# Designing a minibinder along a porin strand

An arginine stands out on one strand of a porin from Agromyces aureus, the lone charge in a stretch of small, hydrophobic and aromatic residues. That stretch is the site for a 93-residue minibinder. Every structure and outcome here is computed, and however believable, none has been measured.

Target, possibly one domain of the protein: MIALGSTTAAPAFAATTSTITVEGLQSKCLQVRKVYIQEKYTVGPCVYAGVRIYPNGSNPVYTFTARR

Starting binder: DIASEAAIAFVRRLRPILGREGIAIYRAEYRNEPEGRAALTLFMEDLRTGRRFSFKAVFPSPADVVRFIRNNDPRSFRELEEALERVPGFSAN

The binder's first strand pairs with the target's through backbone hydrogen bonds to Ala49, Val51 and Ile53, running past the target's Arg52. The binder's first helix lies alongside, reaching from the target's Tyr48 to Pro55. Each trial makes its swaps on the running best, initially the starting binder.

## Trial 1: V11M

Q: The binder's Val11, in the first helix, packs against the target's Ile53. Does a longer methionine suit the spot?

A: The variant ranks far worse, and no reliable complex emerges. The helix probably sits too close to the target for the extra length.

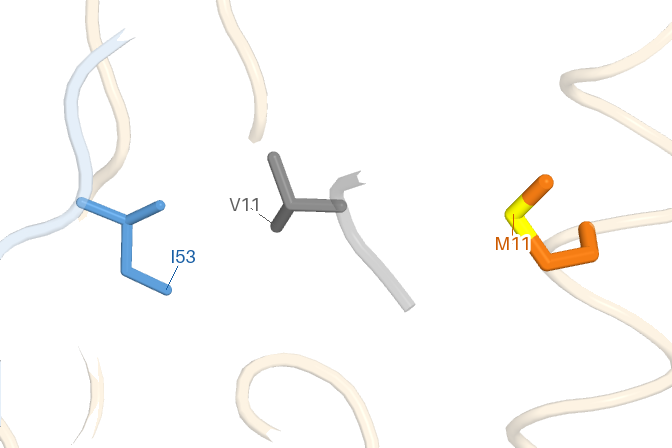
V11M near the target's Ile53, overlaid on the earlier pose, with the old side chain gray, the new one orange and target residues blue. Throughout, dashed lines are the polar contacts of just the one model drawn; some don't hold up in repeat predictions, and the text doesn't count them.

## Trial 2: I8N + Y26E

Q: The binder's helical Ile8 touches the target's Val51 and Ile53, while its strand residue Tyr26 grazes Tyr54 and Pro55. What if both become more polar?

A: Predicted affinity falls. Asn8 hydrogen-bonds to the target's Ser58 but leaves Val51, and Glu26 only brushes Pro55. Lost hydrophobic packing may be the cost, though either swap could be responsible.

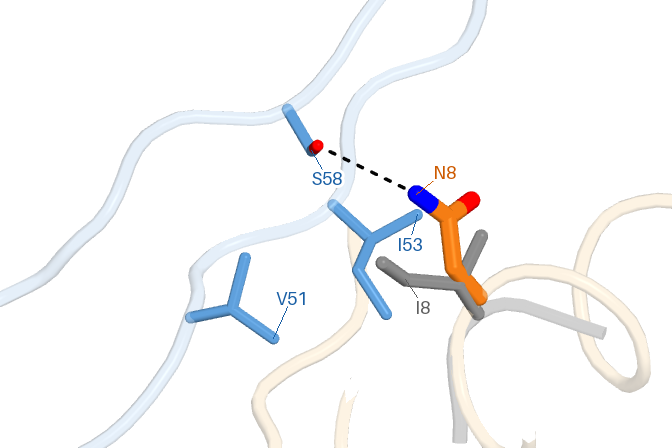
I8N with the target's Val51, Ile53 and Ser58.

## Trial 3: R31L

Q: On the binder's strand, Arg31 hydrogen-bonds to the target's Thr21, rests on Val61 and lies near Arg52. How does leucine compare?

A: It is predicted to bind better, and R31L joins the running best. Leu31 nestles against the target's Gly50 and Val61. Removing repulsion from Arg52 while covering a nonpolar patch plausibly outweighs the lost hydrogen bond.

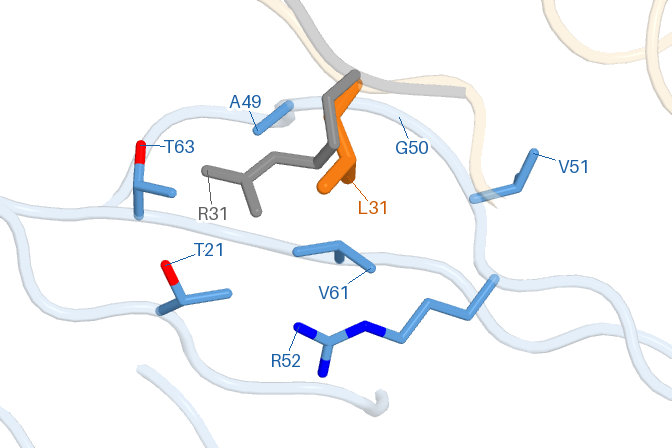
R31L among the target's Thr21, Gly50, Arg52 and Val61.

## Trial 4: E29V

Q: The binder's Glu29 lies against the target's Arg52 and forms a salt bridge with it. Can valine, a natural strand former, stand in?

A: This design ranks worse. Val29 still touches the arginine but offers its charge no polar partner, which likely explains the drop.

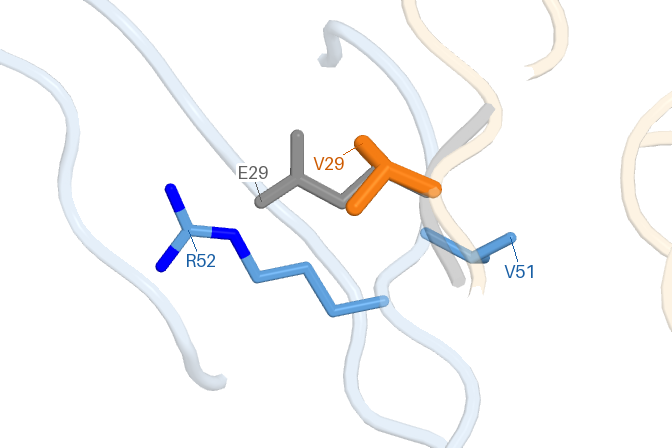
E29V beside the target's Val51 and Arg52.

## Trial 5: S4N + E29I

Q: The binder's helical Ser4 hydrogen-bonds to the target's Tyr48 and touches Val51, while Glu29 pairs with Arg52. What do asparagine and isoleucine bring?

A: Predicted affinity falls sharply, with no dependable binding arrangement. Isoleucine cannot hydrogen-bond through its side chain, and asparagine may crowd the helix, but their effects cannot be separated.

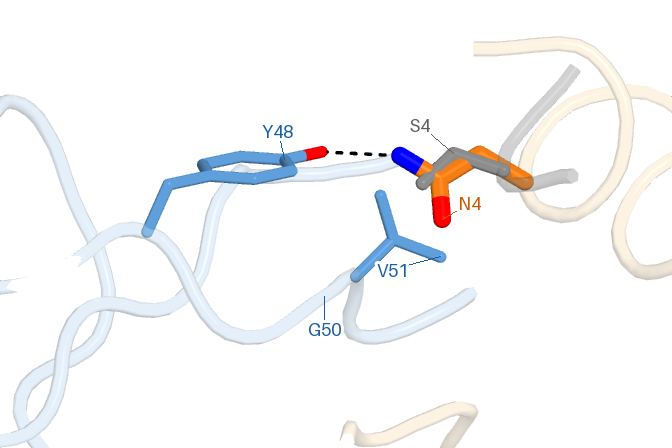
S4N near the target's Tyr48, Gly50 and Val51.

## Trial 6: I8Y + R15Y

Q: In the running best, the binder's Ile8 meets the target's Ile53 and Ser58. Further along the helix, Arg15 bonds to the target's Tyr54 backbone and touches Pro55. How do two tyrosines fare?

A: The pair is predicted to be deleterious. Both keep those contacts, but the binder's Asp1 and Ser4 lose hold of the target's Tyr48. Added bulk may shift the helix.

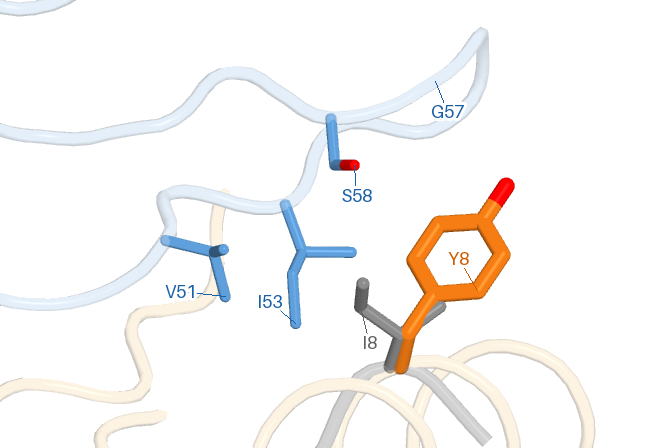
I8Y with the target's Val51, Ile53 and Ser58.

## Trial 7: R27Y

Q: The binder's strand residue Arg27 leans on the target's Tyr54. What does an aromatic ring do here?

A: The ranking hardly moves, so Arg27 stays. Tyr27 touches the target's Tyr54 and Arg52 and hydrogen-bonds to the latter, while the binder's Glu29 loses its salt bridge. One polar partner seems to substitute for another.

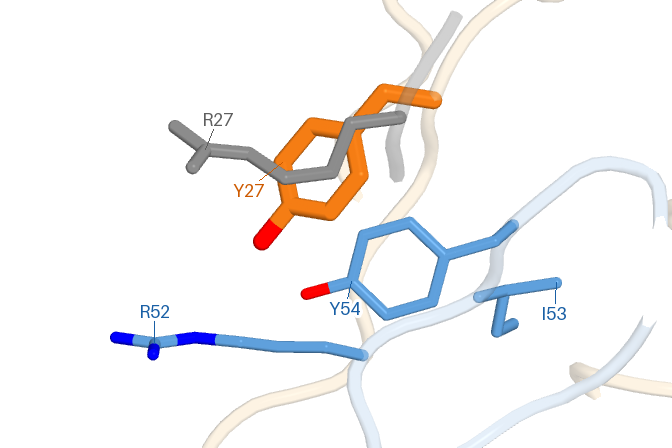
R27Y beside the target's Arg52, Ile53 and Tyr54.

## Trial 8: N32P

Q: At the strand's end, the binder's Asn32 hydrogen-bonds to the backbones of the target's Tyr48 and Ala49, and packs against Ala49. What happens with proline?

A: The swap is predicted to be neutral and is not kept. Pro32 retains the packing without the hydrogen bonds, suggesting that they add little here or that proline's rigidity compensates.

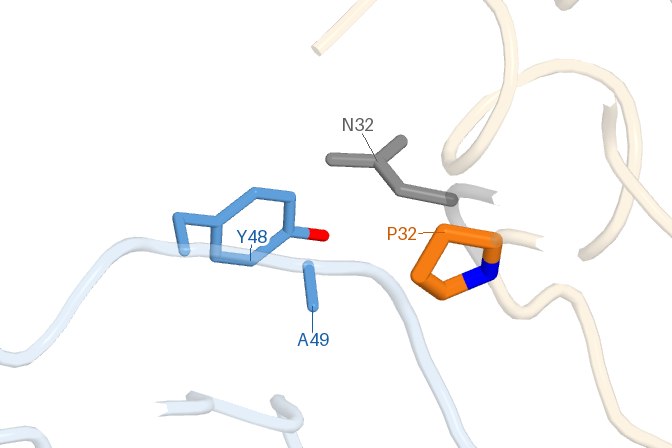
N32P next to the target's Tyr48 and Ala49.

## Trial 9: L31W

Q: The binder's Leu31 covers the target's Gly50 and Val61. Is tryptophan a closer match?

A: It is predicted to bind worse. Trp31 reaches the target's Thr21, Arg52 and Val61 but leaves Gly50, and the binder's contacts with Tyr48 disappear. The large ring probably nudges the binder out of position.

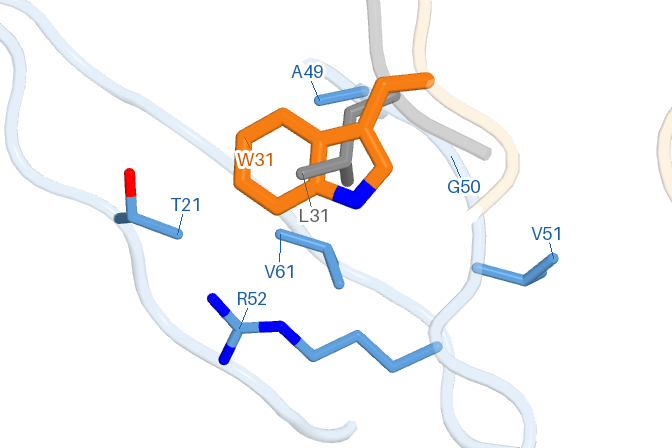
L31W among the target's Thr21, Gly50, Arg52 and Val61.

## Trial 10: D1Q + A7F

Q: The binder's terminal Asp1 rests on the target's Tyr48, and its helical Ala7 scarcely reaches Ile53. What comes of lengthening both?

A: Predicted affinity holds steady, and neither swap is kept. Gln1 hydrogen-bonds to the target's Tyr48 and Phe7 meets Ile53, but the binder's Ile8 slips off Ser58 and Leu31 off Gly50. Gains and losses may cancel.

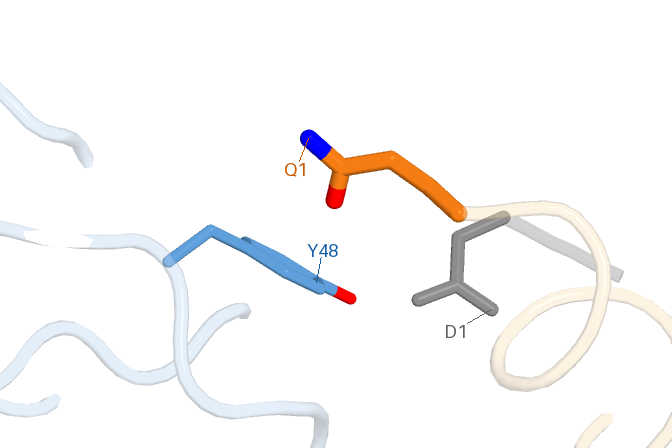
D1Q beside the target's Tyr48.

## Trial 11: R15Y

Q: The binder's Arg15 contacts the target's Tyr54 backbone and Pro55. What does tyrosine do on its own?

A: It ranks about level, so Arg15 remains. Tyr15 reproduces the hydrogen bond and the packing, so the charge appears dispensable. This points to I8Y as the likelier problem in trial 6.

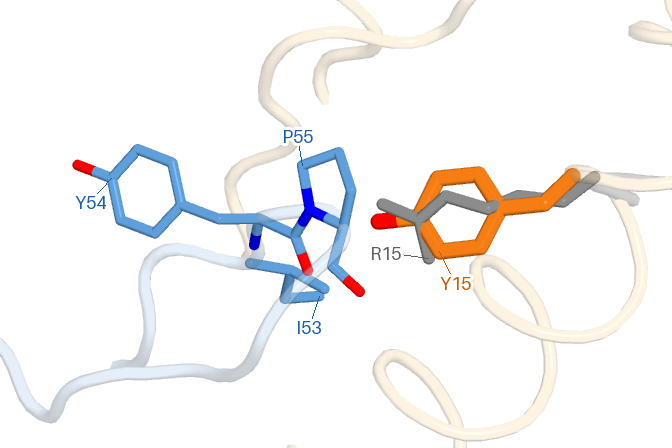
R15Y with the target's Ile53, Tyr54 and Pro55.

## Trial 12: E29Q

Q: The binder's Glu29 forms a salt bridge with the target's Arg52. How does its uncharged counterpart perform?

A: E29Q is predicted to be neutral and is set aside. Gln29 lies along the arginine and hydrogen-bonds to it. Together with the valine result, this suggests that a polar partner matters more than a negative charge.

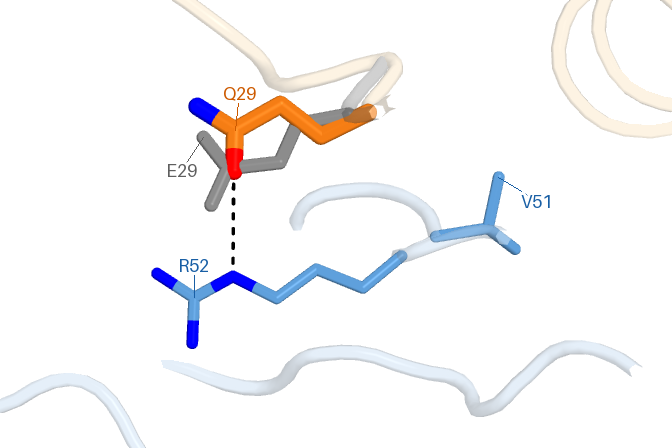
E29Q beside the target's Val51 and Arg52.

## Trial 13: Y26L + L31T

Q: The binder's Tyr26 skims the target's Tyr54 and Pro55, while Leu31 sits on Gly50 and Val61. What if both shrink?

A: The combination ranks worse. Leu26 stays peripheral, while Thr31 loses the target's Val61 and only brushes Ala49 and Gly50. Threonine's short reach is the likelier cause, though it is not tested alone.

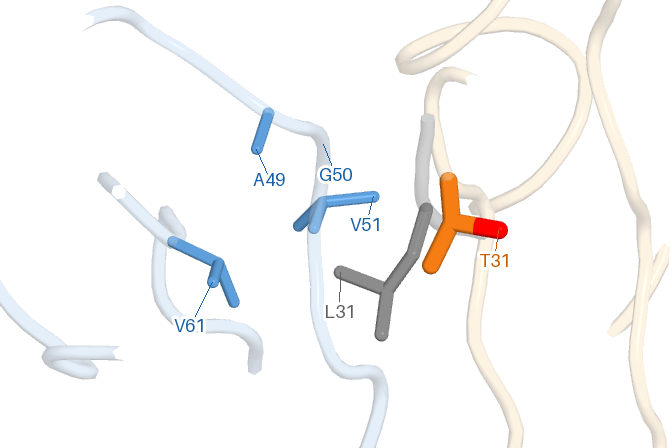
L31T near the target's Ala49, Gly50 and Val61.

## Trial 14: D1N + N32S

Q: The binder's Asp1 touches the target's Tyr48, and Asn32 bonds to the Tyr48 and Ala49 backbones. What do asparagine and serine change?

A: Predicted affinity rises, and both swaps enter the running best. Asn1 still rests on the target's Tyr48. Ser32 keeps its packing and backbone bond with Ala49 but drops the bond to Tyr48. These contacts do not explain the gain, and neither swap can be credited alone.

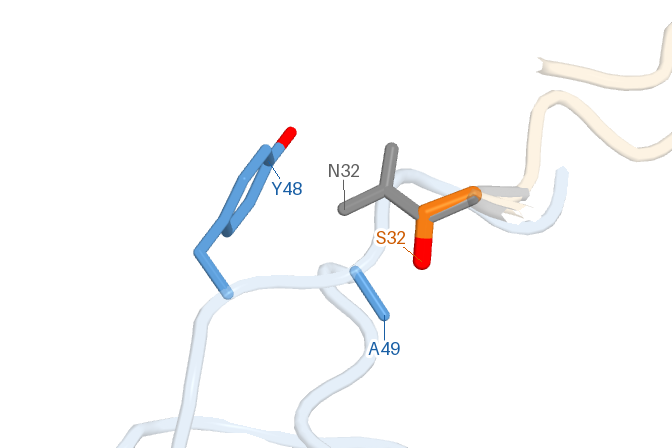
N32S next to the target's Tyr48 and Ala49.

## Trial 15: A28Y

Q: The binder's Ala28 pairs backbone to backbone with the target's Ile53 and packs against it. How does tyrosine fit?

A: The swap is predicted to be strongly deleterious, leaving no credible complex. A ring probably cannot fit where the strands approach so closely.

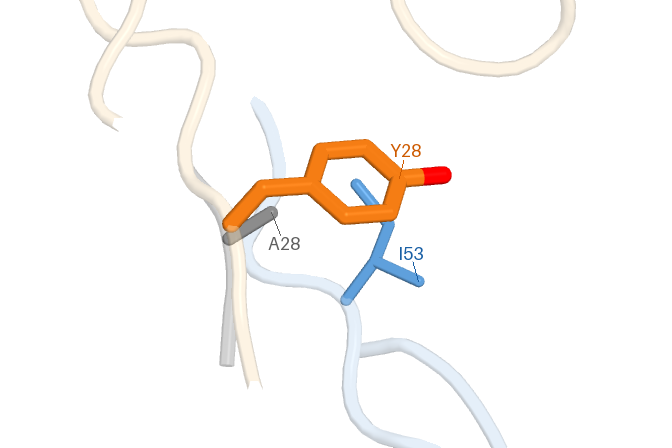
A28Y beside the target's Ile53.

## Trial 16: L31Y

Q: The binder's Leu31 still lies on the target's Gly50 and Val61. Can tyrosine fill that role?

A: Predicted affinity falls. Tyr31 loses the target's Val61 and makes only glancing contact with Ala49 and Gly50. The patch apparently favors leucine's branched shape over a flat ring.

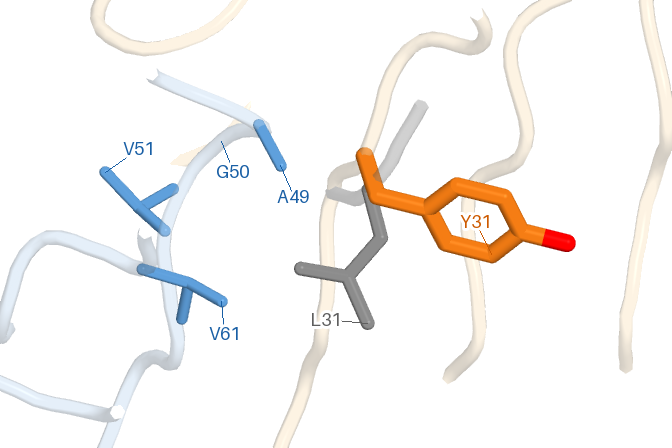
L31Y near the target's Ala49, Gly50 and Val61.

## Trial 17: S4Y + Y30W

Q: The binder's Ser4 contacts the target's Tyr48 and Val51, while its Tyr30 covers Gly50 and pairs with the Val51 backbone. What follows from enlarging both?

A: The design ranks far worse. Trp30 preserves its contacts, but Tyr4 loses the hydrogen bond to the target's Tyr48, and the binder's Ile8 leaves Ser58. Crowding by either ring, or both, is plausible.

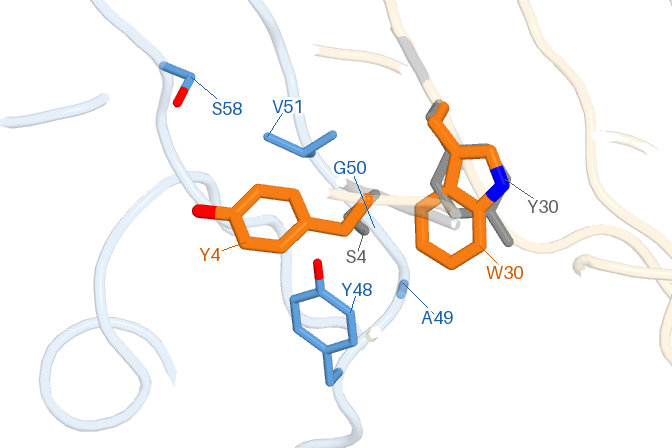
Y30W and S4Y around the target's Tyr48, Gly50, Val51 and Ser58.

## Trial 18: A28L

Q: The binder's Ala28 sits against the target's Ile53. How does leucine, smaller than tyrosine, do there?

A: It is predicted to bind worse. Leu28 keeps the backbone bond and packing, but the binder's Ile8 loses the target's Ser58. The penalty is milder than tyrosine's, consistent with a cramped space.

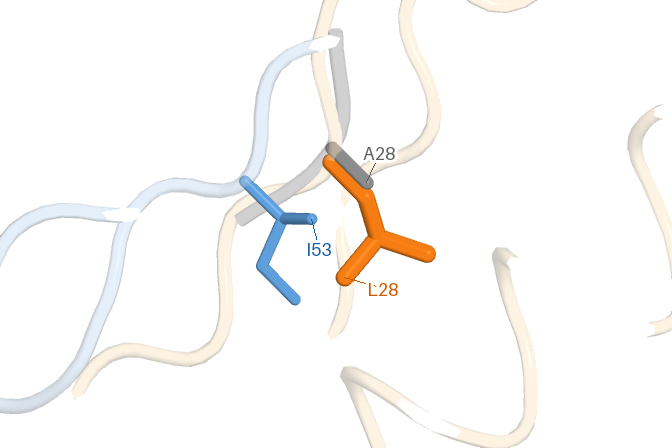
A28L beside the target's Ile53.

## Trial 19: R27Y + L31S

Q: The binder's Arg27 touches the target's Tyr54 and lies near the like-charged Arg52, while Leu31 covers Gly50 and Val61. What do tyrosine and serine do together?

A: Predicted affinity falls steeply. Tyr27 packs against the target's Arg52 and Tyr54, the binder's Glu29 loses Arg52 entirely, and Ser31 abandons Val61. Since R27Y alone was neutral on an earlier design, serine is the main suspect, although Tyr27 now also lacks its hydrogen bond.

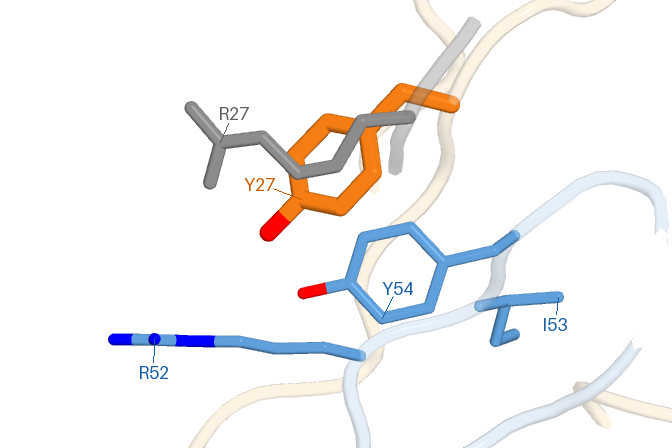
R27Y with the target's Arg52, Ile53 and Tyr54.

## What this target wants

The best design overall comes from trial 14 and carries D1N + R31L + N32S. It ranks far better than the start, and its interface is predicted with confidence.

Final binder: NIASEAAIAFVRRLRPILGREGIAIYRAEYLSEPEGRAALTLFMEDLRTGRRFSFKAVFPSPADVVRFIRNNDPRSFRELEEALERVPGFSAN

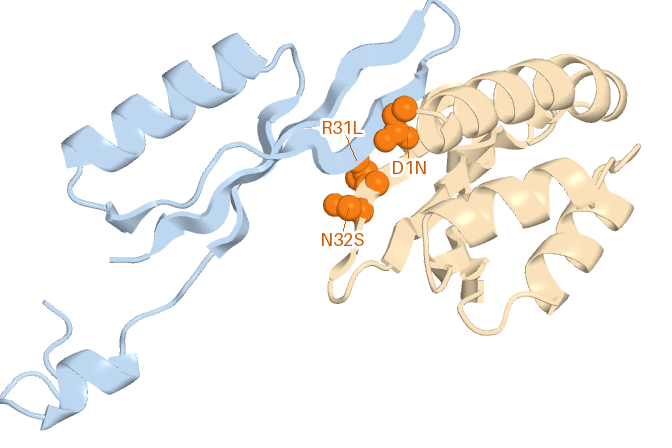
The whole final complex, with the target pale blue, the binder pale orange and side chains that differ from the start as orange spheres.

The predictions favor a binder strand whose positions 28, 30 and 32 pair with the backbones of the target's Ile53, Val51 and Ala49. Binder position 28 does best with a small alanine. Position 29 prefers glutamate or glutamine facing the target's Arg52. Position 31 prefers leucine over the target's Gly50 and Val61, ahead of arginine, aromatic rings and, on evidence from paired swaps, short polar residues.

On the binder's helix, the predictions favor keeping Val11 and Ile8 against the target's Ile53, and Ser4 bonded to Tyr48, though positions 4 and 8 change only alongside others. Positions 15 and 27 accept arginine or tyrosine, and Asn1 with Ser32 is favored as a pair.

The main things to avoid are extra bulk at binder positions 11 and 28, a nonpolar residue at 29, and probably a positive charge at 31, next to the target's Arg52.